# Designing a minibinder for a nitroreductase family deazaflavin-dependent oxidoreductase

Target: MDPAIRAAIEITPAAGTRDRIVDITTTGRRTGRPRRIEIFFYRAAGRTYLCSGTSGRPTSWYANLLAHPDFTFHLKQGIRSDIRARAVPVTDQEERRRILTEIVTDLNQPHNPGTITQPTHLRDWLDSRLVRVTFP

Starting binder: SVEEKKEELYLRLRDFARKNGFPEIEATPEERKNIPRVVSNLFRKKIITDKAYRAMMRFIKKIIKELGLIDYMNPGYLQVDDDEDE

Modelled complex:
């Protein structure tokens, strides 16, 4: 992997919210058509994750990835790169809790501007849609 | 200041809700520091509809961009997926 691409993906510990912004292009579950959306990515234990975060509402990107796990991960902050990726759903409840705890801990680091005024609450994320991202 | 910009975000959201016939958004000074979370909680409590939630979150993201607030916002409260793209 190109070092610049690696640096853009491996963004902890000092990352801000902007550094987490990517697009993903998934395959529409019903239509088979490419679906490009903006999303945040997260890091935990040296791995990359997508997470729905807050509301518990169903998400199209998660349903699409369950049906067709190969997708494109689009870097667009500073460096533009389209990277082949594969999603692995995280469904084991203990594993989910560990990963979500690490993500929340990373977001709540004292030097993260987003946490200065409002910390992330793990309770708000417990029912999140969660996938691990691999880059073949 | 970041606090003044977050207050402006709150005031603009209240105006947007009023103009669109959505329930009035009332937030304490502490709650105004994380308006996306306030809106998410209203949705989880079923006080606002899914349509209202999506409209408010899209508006919030627009104002965050206009005010240069992105690095002062928590990403976990900003994600909205549009079911119509499925």
């Amino acid at each position: 992997m190109d070092p610049a691409i690696r640096a853009a993906i491996e963004i902890t510990p000092a990352a801000g919210t902007r550094d987490r912004i990517v697009d993903i292009t998934t395959t529409g579950r019903r239509t088979g058509r490419p679906r490009r959306i903006e999303i945040f990515f997260y890091r935990a234990a040296g791995r990359t994750y997508l997470c729905s975060g807050t509301s518990g509402r169903p998400t199209s990107w998660y349903a699409n990835l369950l049906a067709h796990p190969d997708f494109t991960f689009h870097l667009k902050q500073g460096i533009r790169s389209d990277i082949r990726a594969r999603a692995v759903p995280v469904t084991d409840q203990e594993e989910r809790r560990r990963i979500l705890t690490e993500i929340v801990t990373d977001l709540n680091q004292p030097h993260n501007p987003g946490t200065i005024t409002q910390p992330t609450h793990l309770r708000d994320w417990l029912d999140s849609r969660l996938v691990r991202v691999t880059f073949p | 200041s970041v606090e003044e910009k977050k207050e402006e975000l709150y005031l603009r959201l209240r105006d947007f809700a009023r103009k669109n016939g959505f329930p009035e958004i009332e937030a304490t000074p502490e709650e105004r520091k994380n308006i996306p979370r306030v809106v998410s909680n209203l949705f989880r409590k079923k006080i606002i509809t899914d349509k209202a939630y999506r409209a408010m979150m899209r508006f919030i993201k627009k104002i965050i961009k206009e005010l240069g607030l992105i690095d002062y916002m928590n990403p976990g409260y900003l994600q909205v997926d549009d079911d119509e793209d499925e």

All structures here are computer models, and every effect on binding is predicted from them rather than measured.

## Arginine 37 to histidine, phenylalanine 43 to leucine

Is this pair of binder mutations an upgrade on the starting design, our first incumbent?

Result: No, more of a predicted sidegrade, so the incumbent stays. In the binder's second helix, His37 gives up arginine's salt bridge to target Asp124 and packing on His121. Leu43 only grazes target Arg57, whereas phenylalanine packs against it and Ser55. The contacts do not explain why these losses cost so little.

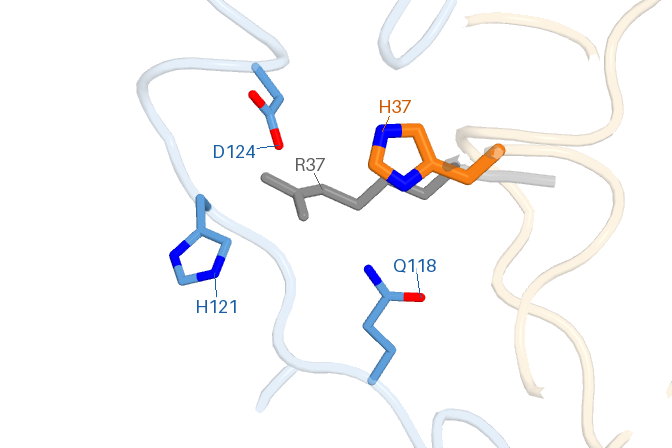
Arginine 37 to histidine near target Gln118, His121 and Asp124, with the old side chain gray, the new one orange and the target blue. Only one of the repeated predictions is pictured each time, with dashes for its possible hydrogen bonds; the text counts only contacts that most of the models share.

## Phenylalanine 43 to histidine, proline 75 to leucine

Would this variant outcompete the incumbent for the target?

Result: No, it is predicted to lose. His43 keeps target Arg57 but loses Ser55. In the binder's long terminal loop, Pro75 nestles against target Thr17, Phe40, Tyr42 and Leu107; leucine trades Leu107 for Arg20. Binder Asp71 also loses backbone hydrogen bonds to the target, so proline's rigid ring may help position the loop.

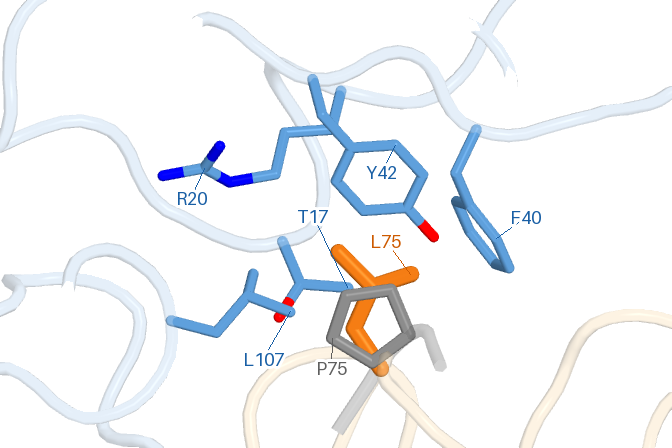
Proline 75 to leucine, with target Thr17, Arg20, Phe40, Tyr42 and Leu107.

## Glutamine 79 to alanine, aspartate 83 to glutamate

Should this variant be considered a downgrade?

Result: No, essentially a lateral move in the model, and the incumbent stays. Ala79 loses glutamine's packing on target Phe40 and hydrogen bond to the Cys51 backbone. Further along the loop, the Glu83 backbone gains a hydrogen bond to target Ser60. The changes may offset each other, or both may matter little.

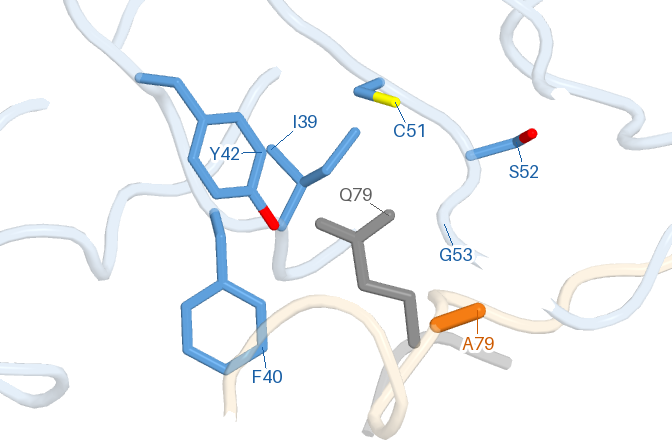
Glutamine 79 to alanine, with target Phe40, Cys51 and Ser52 among the surrounding residues.

## Tyrosine 72 to histidine, asparagine 74 to aspartate

Is this pair an upgrade?

Result: Yes, a predicted upgrade, and it becomes the incumbent. His72 rests against target Pro113, which tyrosine only brushes. Asp74 keeps asparagine's hydrogen bond to target Thr120 and adds packing there. A carboxylate is a good acceptor for a threonine hydroxyl, but either loop mutation could supply the gain.

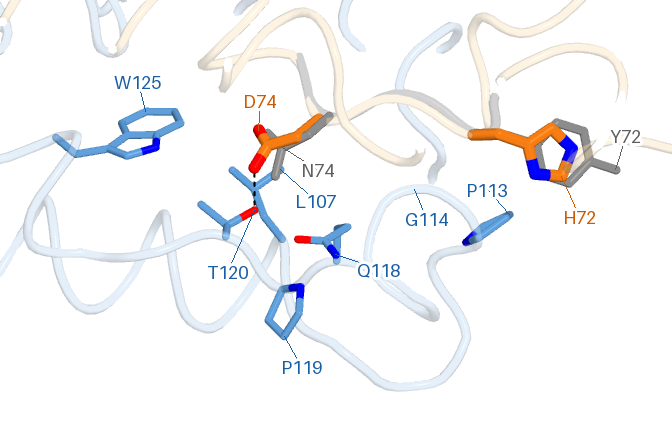
Tyrosine 72 to histidine and asparagine 74 to aspartate, with target residues including Pro113, Gly114 and Thr120.

## Aspartate 50 to arginine, proline 75 to alanine

Would this variant outcompete the incumbent?

Result: No, it is expected to lose heavily. In the binder's third helix, Arg50 removes a salt bridge to target Arg57 and brings positive charge toward it. The small Ala75 still reaches target Thr17 and Phe40, but not Tyr42 or Leu107. Both changes plausibly hurt.

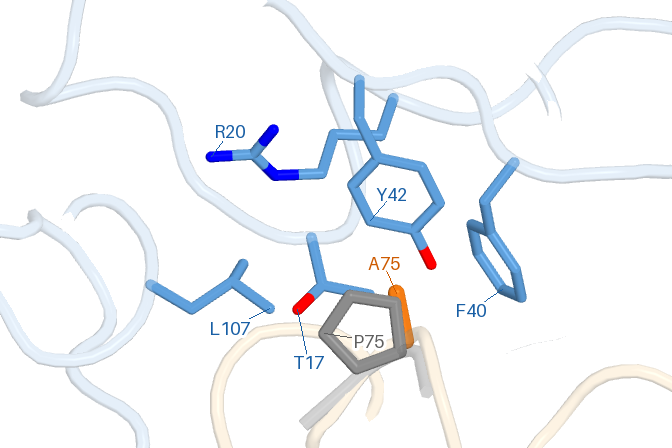
Proline 75 to alanine, with target Thr17, Arg20, Phe40, Tyr42 and Leu107.

## Leucine 78 to tyrosine, aspartate 82 to serine

Does this loop variant count as a downgrade?

Result: Yes, a predicted downgrade. Tyr78 packs on target Phe40 just as leucine does, and position 82 makes only glancing contact before and after. Binder Ser40 loses its hydrogen bond to target Thr54, but other bonds appear, so the contacts offer no clear cause.

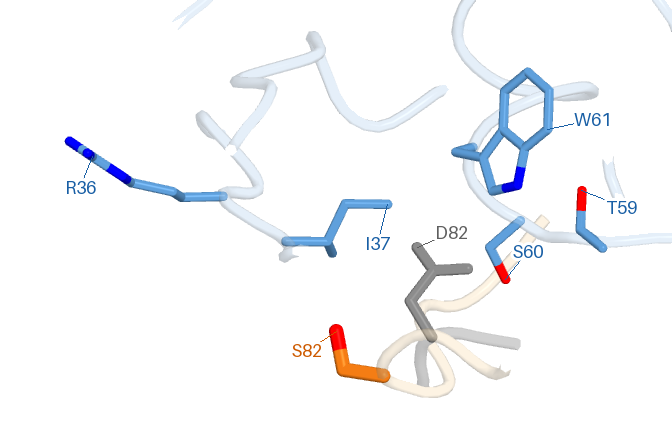
Aspartate 82 to serine, with target residues including Ile37 and Ser60.

## Asparagine 34 to aspartate, proline 75 to leucine

Is this pair an upgrade?

Result: No, a large predicted downgrade. Asp34, in the loop before the second helix, preserves the packing on target Gln118. Leu75 misses target Tyr42 and Leu107, and the backbone of binder Met73 loses its hydrogen bond to target Thr17. Proline's shape again seems important, though the new charge at 34 may contribute.

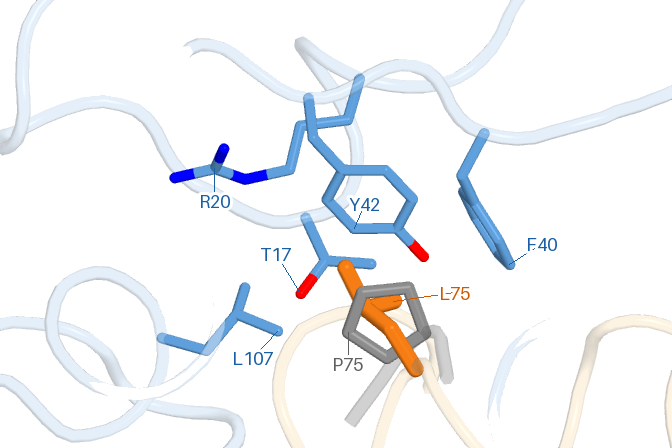
Proline 75 to leucine, with target Thr17, Arg20, Phe40, Tyr42 and Leu107.

## Serine 40 to asparagine, phenylalanine 43 to tyrosine

Would this variant outcompete the incumbent?

Result: Yes, the model suggests it would, and it takes over. Ser40 hydrogen-bonds only to target Thr54. Asparagine keeps that bond, adds bonds to the Thr54 and Ser55 backbone, and packs against both. Tyr43 covers target Ser55 as well as the Arg57 that phenylalanine contacts in the incumbent. A longer amide and a polar aromatic ring both seem suited to this polar target loop.

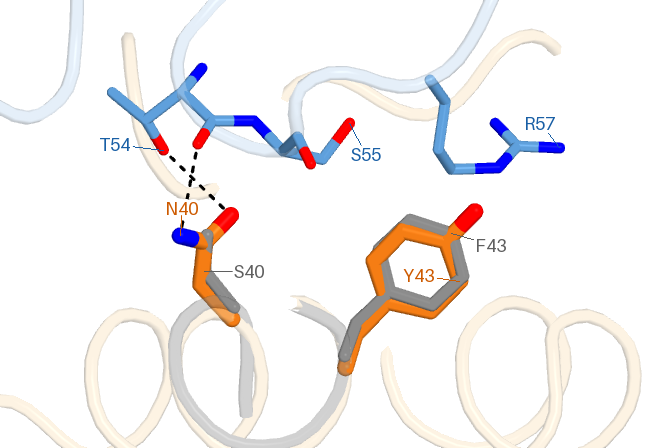
Serine 40 to asparagine and phenylalanine 43 to tyrosine, with target Thr54, Ser55 and Arg57.

## Arginine 37 to glutamine, asparagine 40 to serine

Should this variant be considered a downgrade?

Result: Yes, a severe one by prediction. Gln37 packs on target Thr54 and Asp124 but cannot form arginine's salt bridge. Ser40 retains only its bond to target Thr54, losing the backbone bonds and packing. Since the histidine 37 variant tolerates losing that bridge, shortening residue 40 is the likelier cause, though it is not tested alone.

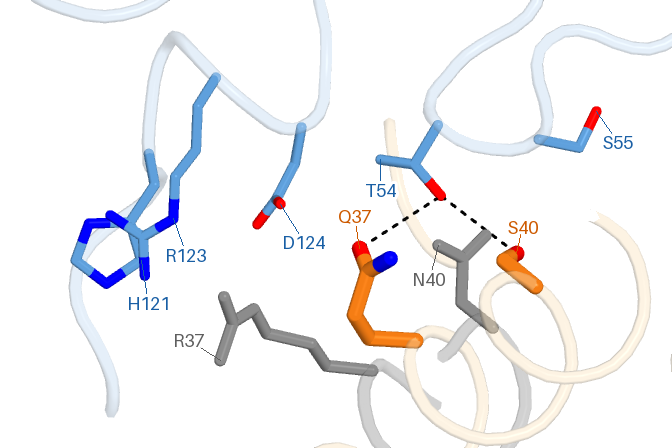
Arginine 37 to glutamine and asparagine 40 to serine, with target Thr54, Ser55, His121, Arg123 and Asp124.

## Tyrosine 43 to threonine, isoleucine 70 to lysine

Is this pair an upgrade?

Result: No, it is modelled as a steep downgrade. Thr43 touches target Ser55 but loses Arg57, and binder Asn40 loses its bonds to the target backbone. In the loop, Ile70 packs on target Thr17, Arg18 and Ile21; lysine keeps only Ile21 and forms a salt bridge with Glu38. That bridge apparently cannot repay the losses.

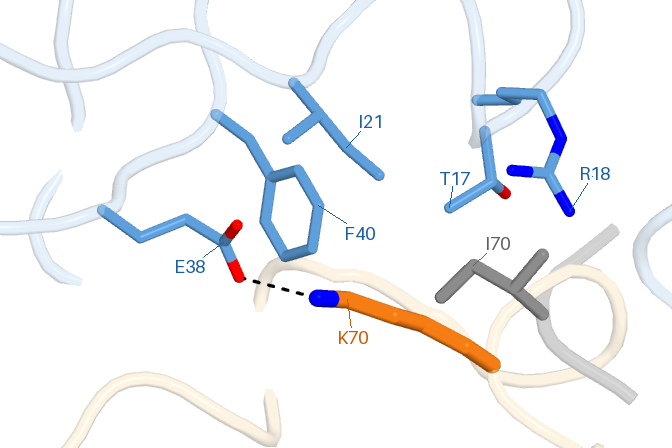
Isoleucine 70 to lysine, with target Thr17, Arg18, Ile21, Glu38 and Phe40.

## Arginine 44 to tyrosine, lysine 61 to arginine

Would this variant outcompete the incumbent?

Result: No, it would be expected to lose. From the second helix, Arg44 bonds to the backbone of target Thr54 and Asp124, packs on Ser55 and forms a salt bridge with Asp127. Tyrosine offers just a hydrogen bond to Asp127. Position 61, in the third helix, loses only a faint contact with target Glu38, so the missing charge and reach of Arg44 probably matter more.

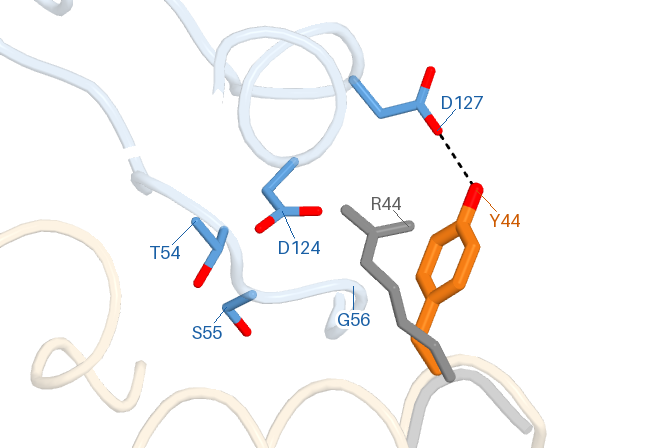
Arginine 44 to tyrosine, with target Thr54, Ser55, Gly56, Asp124 and Asp127.

## Lysine 61 to serine, histidine 72 to serine

Does this variant count as a downgrade?

Result: No, the prediction is roughly level, and the incumbent stays. Ser61 gives up a slight touch on target Glu38. His72 by now only skims target Gly114, and serine skims Thr115 and Ile116 instead. Both positions appear peripheral.

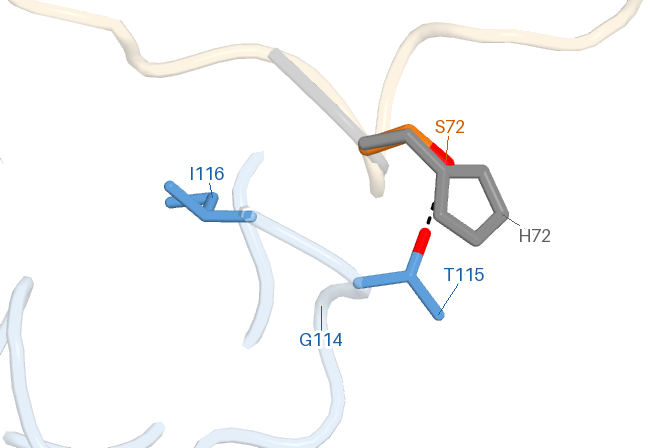
Histidine 72 to serine, with target Gly114, Thr115 and Ile116.

## Asparagine 34 to proline, aspartate 74 to glutamate

Is this pair an upgrade?

Result: No, a major predicted downgrade. Pro34 still packs on target Gln118, while Glu74 loses aspartate's hydrogen bond and packing at target Thr120. With the charge unchanged, the extra methylene may misplace the carboxylate. Proline could also strain its own loop.

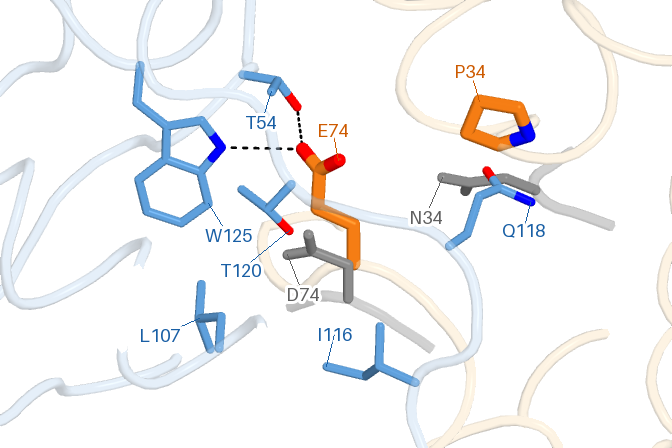
Asparagine 34 to proline and aspartate 74 to glutamate, with target residues including Gln118, Thr120 and Trp125.

## Tyrosine 43 to arginine, proline 75 to alanine

Would this variant outcompete the incumbent?

Result: No, it is predicted to fall far behind. Arg43 bonds to the backbone of target Thr54, but replaces aromatic packing with a positive charge beside target Arg57. Ala75 again loses target Tyr42 and Leu107. Repulsion and an underfilled hydrophobic patch may both contribute.

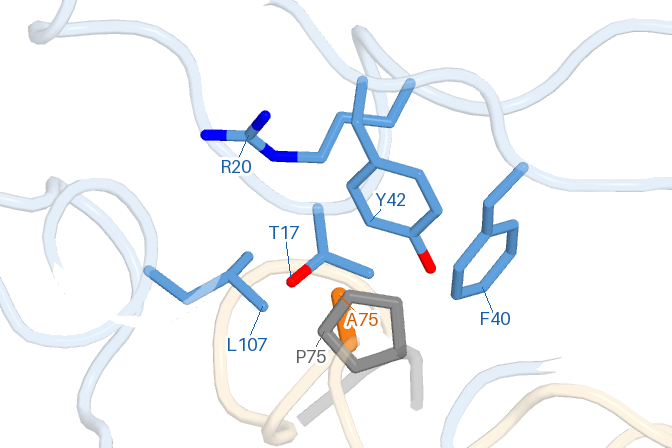
Proline 75 to alanine, with target Thr17, Arg20, Phe40, Tyr42 and Leu107.

## Arginine 54 to lysine, leucine 78 to aspartate

Should this variant be considered a downgrade?

Result: Yes, a large computed downgrade. Lys54, in the third helix, keeps arginine's charge and its packing on target Arg57. Asp78 still lies against target Phe40, but a carboxylate sheds water at a cost that an aromatic face poorly repays. That is a plausible cause, although binder Asn40 and Ile70 also lose contacts.

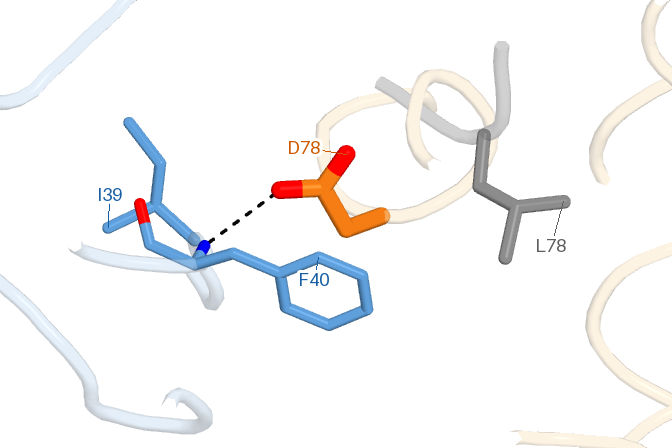
Leucine 78 to aspartate beside target Ile39 and Phe40, with the old binder laid onto the new pose.

## Methionine 57 to glutamine, tyrosine 77 to aspartate

Is this pair an upgrade?

Result: Yes, a predicted upgrade, and it becomes the incumbent. Binder position 57, in the third helix, has no stable target contact either way. In the loop, Asp77 exchanges tyrosine's packing and its hydrogen bonds to target His121 and Asp124 for a hydrogen bond to Thr54. Binder Glu30 and Arg37 gain bonds to target Gln118, while binder Asn40 loses some hold on target Thr54. Removing the bulky ring may let the interface resettle, but neither mutation is isolated.

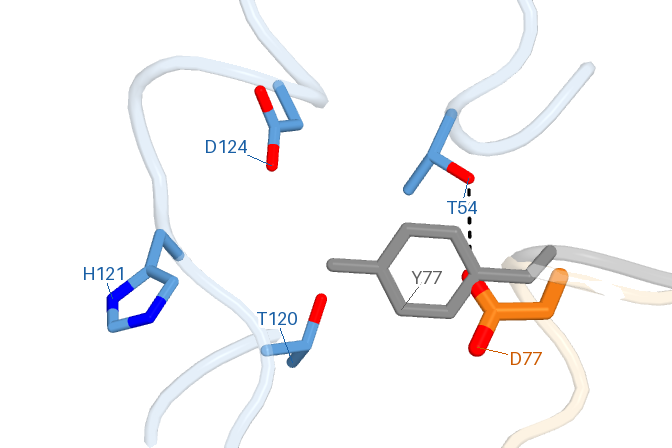
Tyrosine 77 to aspartate, with target Thr54, Thr120, His121 and Asp124.

## Aspartate 71 to tyrosine, glycine 76 to tyrosine

Would this variant outcompete the incumbent?

Result: No, it is predicted to lose badly, and the model cannot place it reliably on the target. In the incumbent's loop, Asp71 bonds to the backbone of target Thr17 and Arg18 and forms a salt bridge with Arg18. The Gly76 backbone bonds to target Thr54. Tyrosines remove the charge and may crowd that close approach, but the new contacts are unknown.

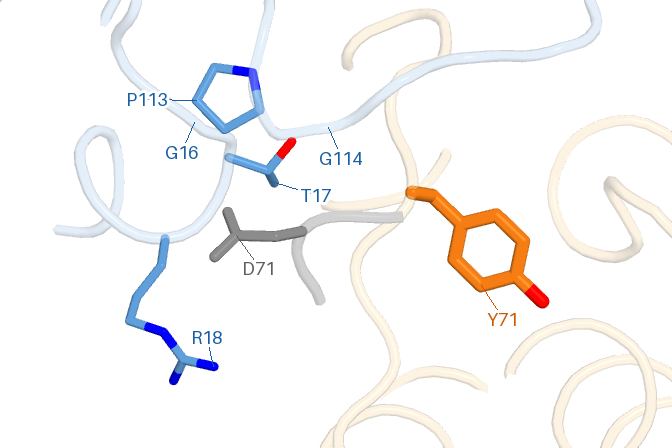
Aspartate 71 to tyrosine, laid onto the earlier design's pose, with target Gly16, Thr17, Arg18, Pro113 and Gly114.

## What this target wants from a binder

The best design carries serine 40 to asparagine, phenylalanine 43 to tyrosine, methionine 57 to glutamine, tyrosine 72 to histidine, asparagine 74 to aspartate and tyrosine 77 to aspartate. Its interface is confidently modelled, and its predicted binding is far better than the starting design's.

Final binder: SVEEKKEELYLRLRDFARKNGFPEIEATPEERKNIPRVVNNLYRKKIITDKAYRAMQRFIKKIIKELGLIDHMDPGDLQVDDDEDE

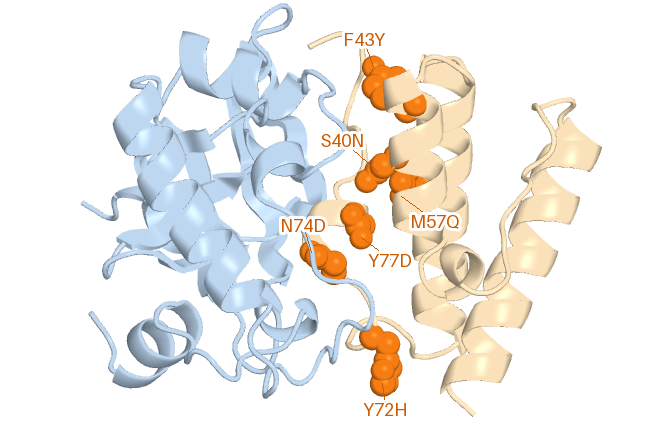
The final complex, with the target pale blue, the binder pale orange and side chains that differ from the start as orange spheres.

Mutations come in pairs, so individual preferences are inferences. On the binder's helices, the predictions favor an amide at 40 for target Thr54 and Ser55, tyrosine at 43 and an acid at 50 for target Arg57, and arginine at 44 for target Asp127.

In the binder's loop, they favor Ile70 against target Thr17, Arg18 and Ile21, Pro75 against the patch around target Phe40, Tyr42 and Leu107, and Leu78 against that same phenylalanine. Short acids suit binder positions 71, 74 and 77, facing target Arg18, Thr120 and Thr54 respectively, while glycine at 76 appears to permit close backbone contact. Binder positions 61, 72, 79 and 83 look more forgiving.

The predictions argue against replacing Pro75, whose every substitution accompanies a loss. They also disfavor added positive charge near target Arg57, charge at binder positions 70 and 78, a longer acid at 74, and bulky rings at 71 and 76.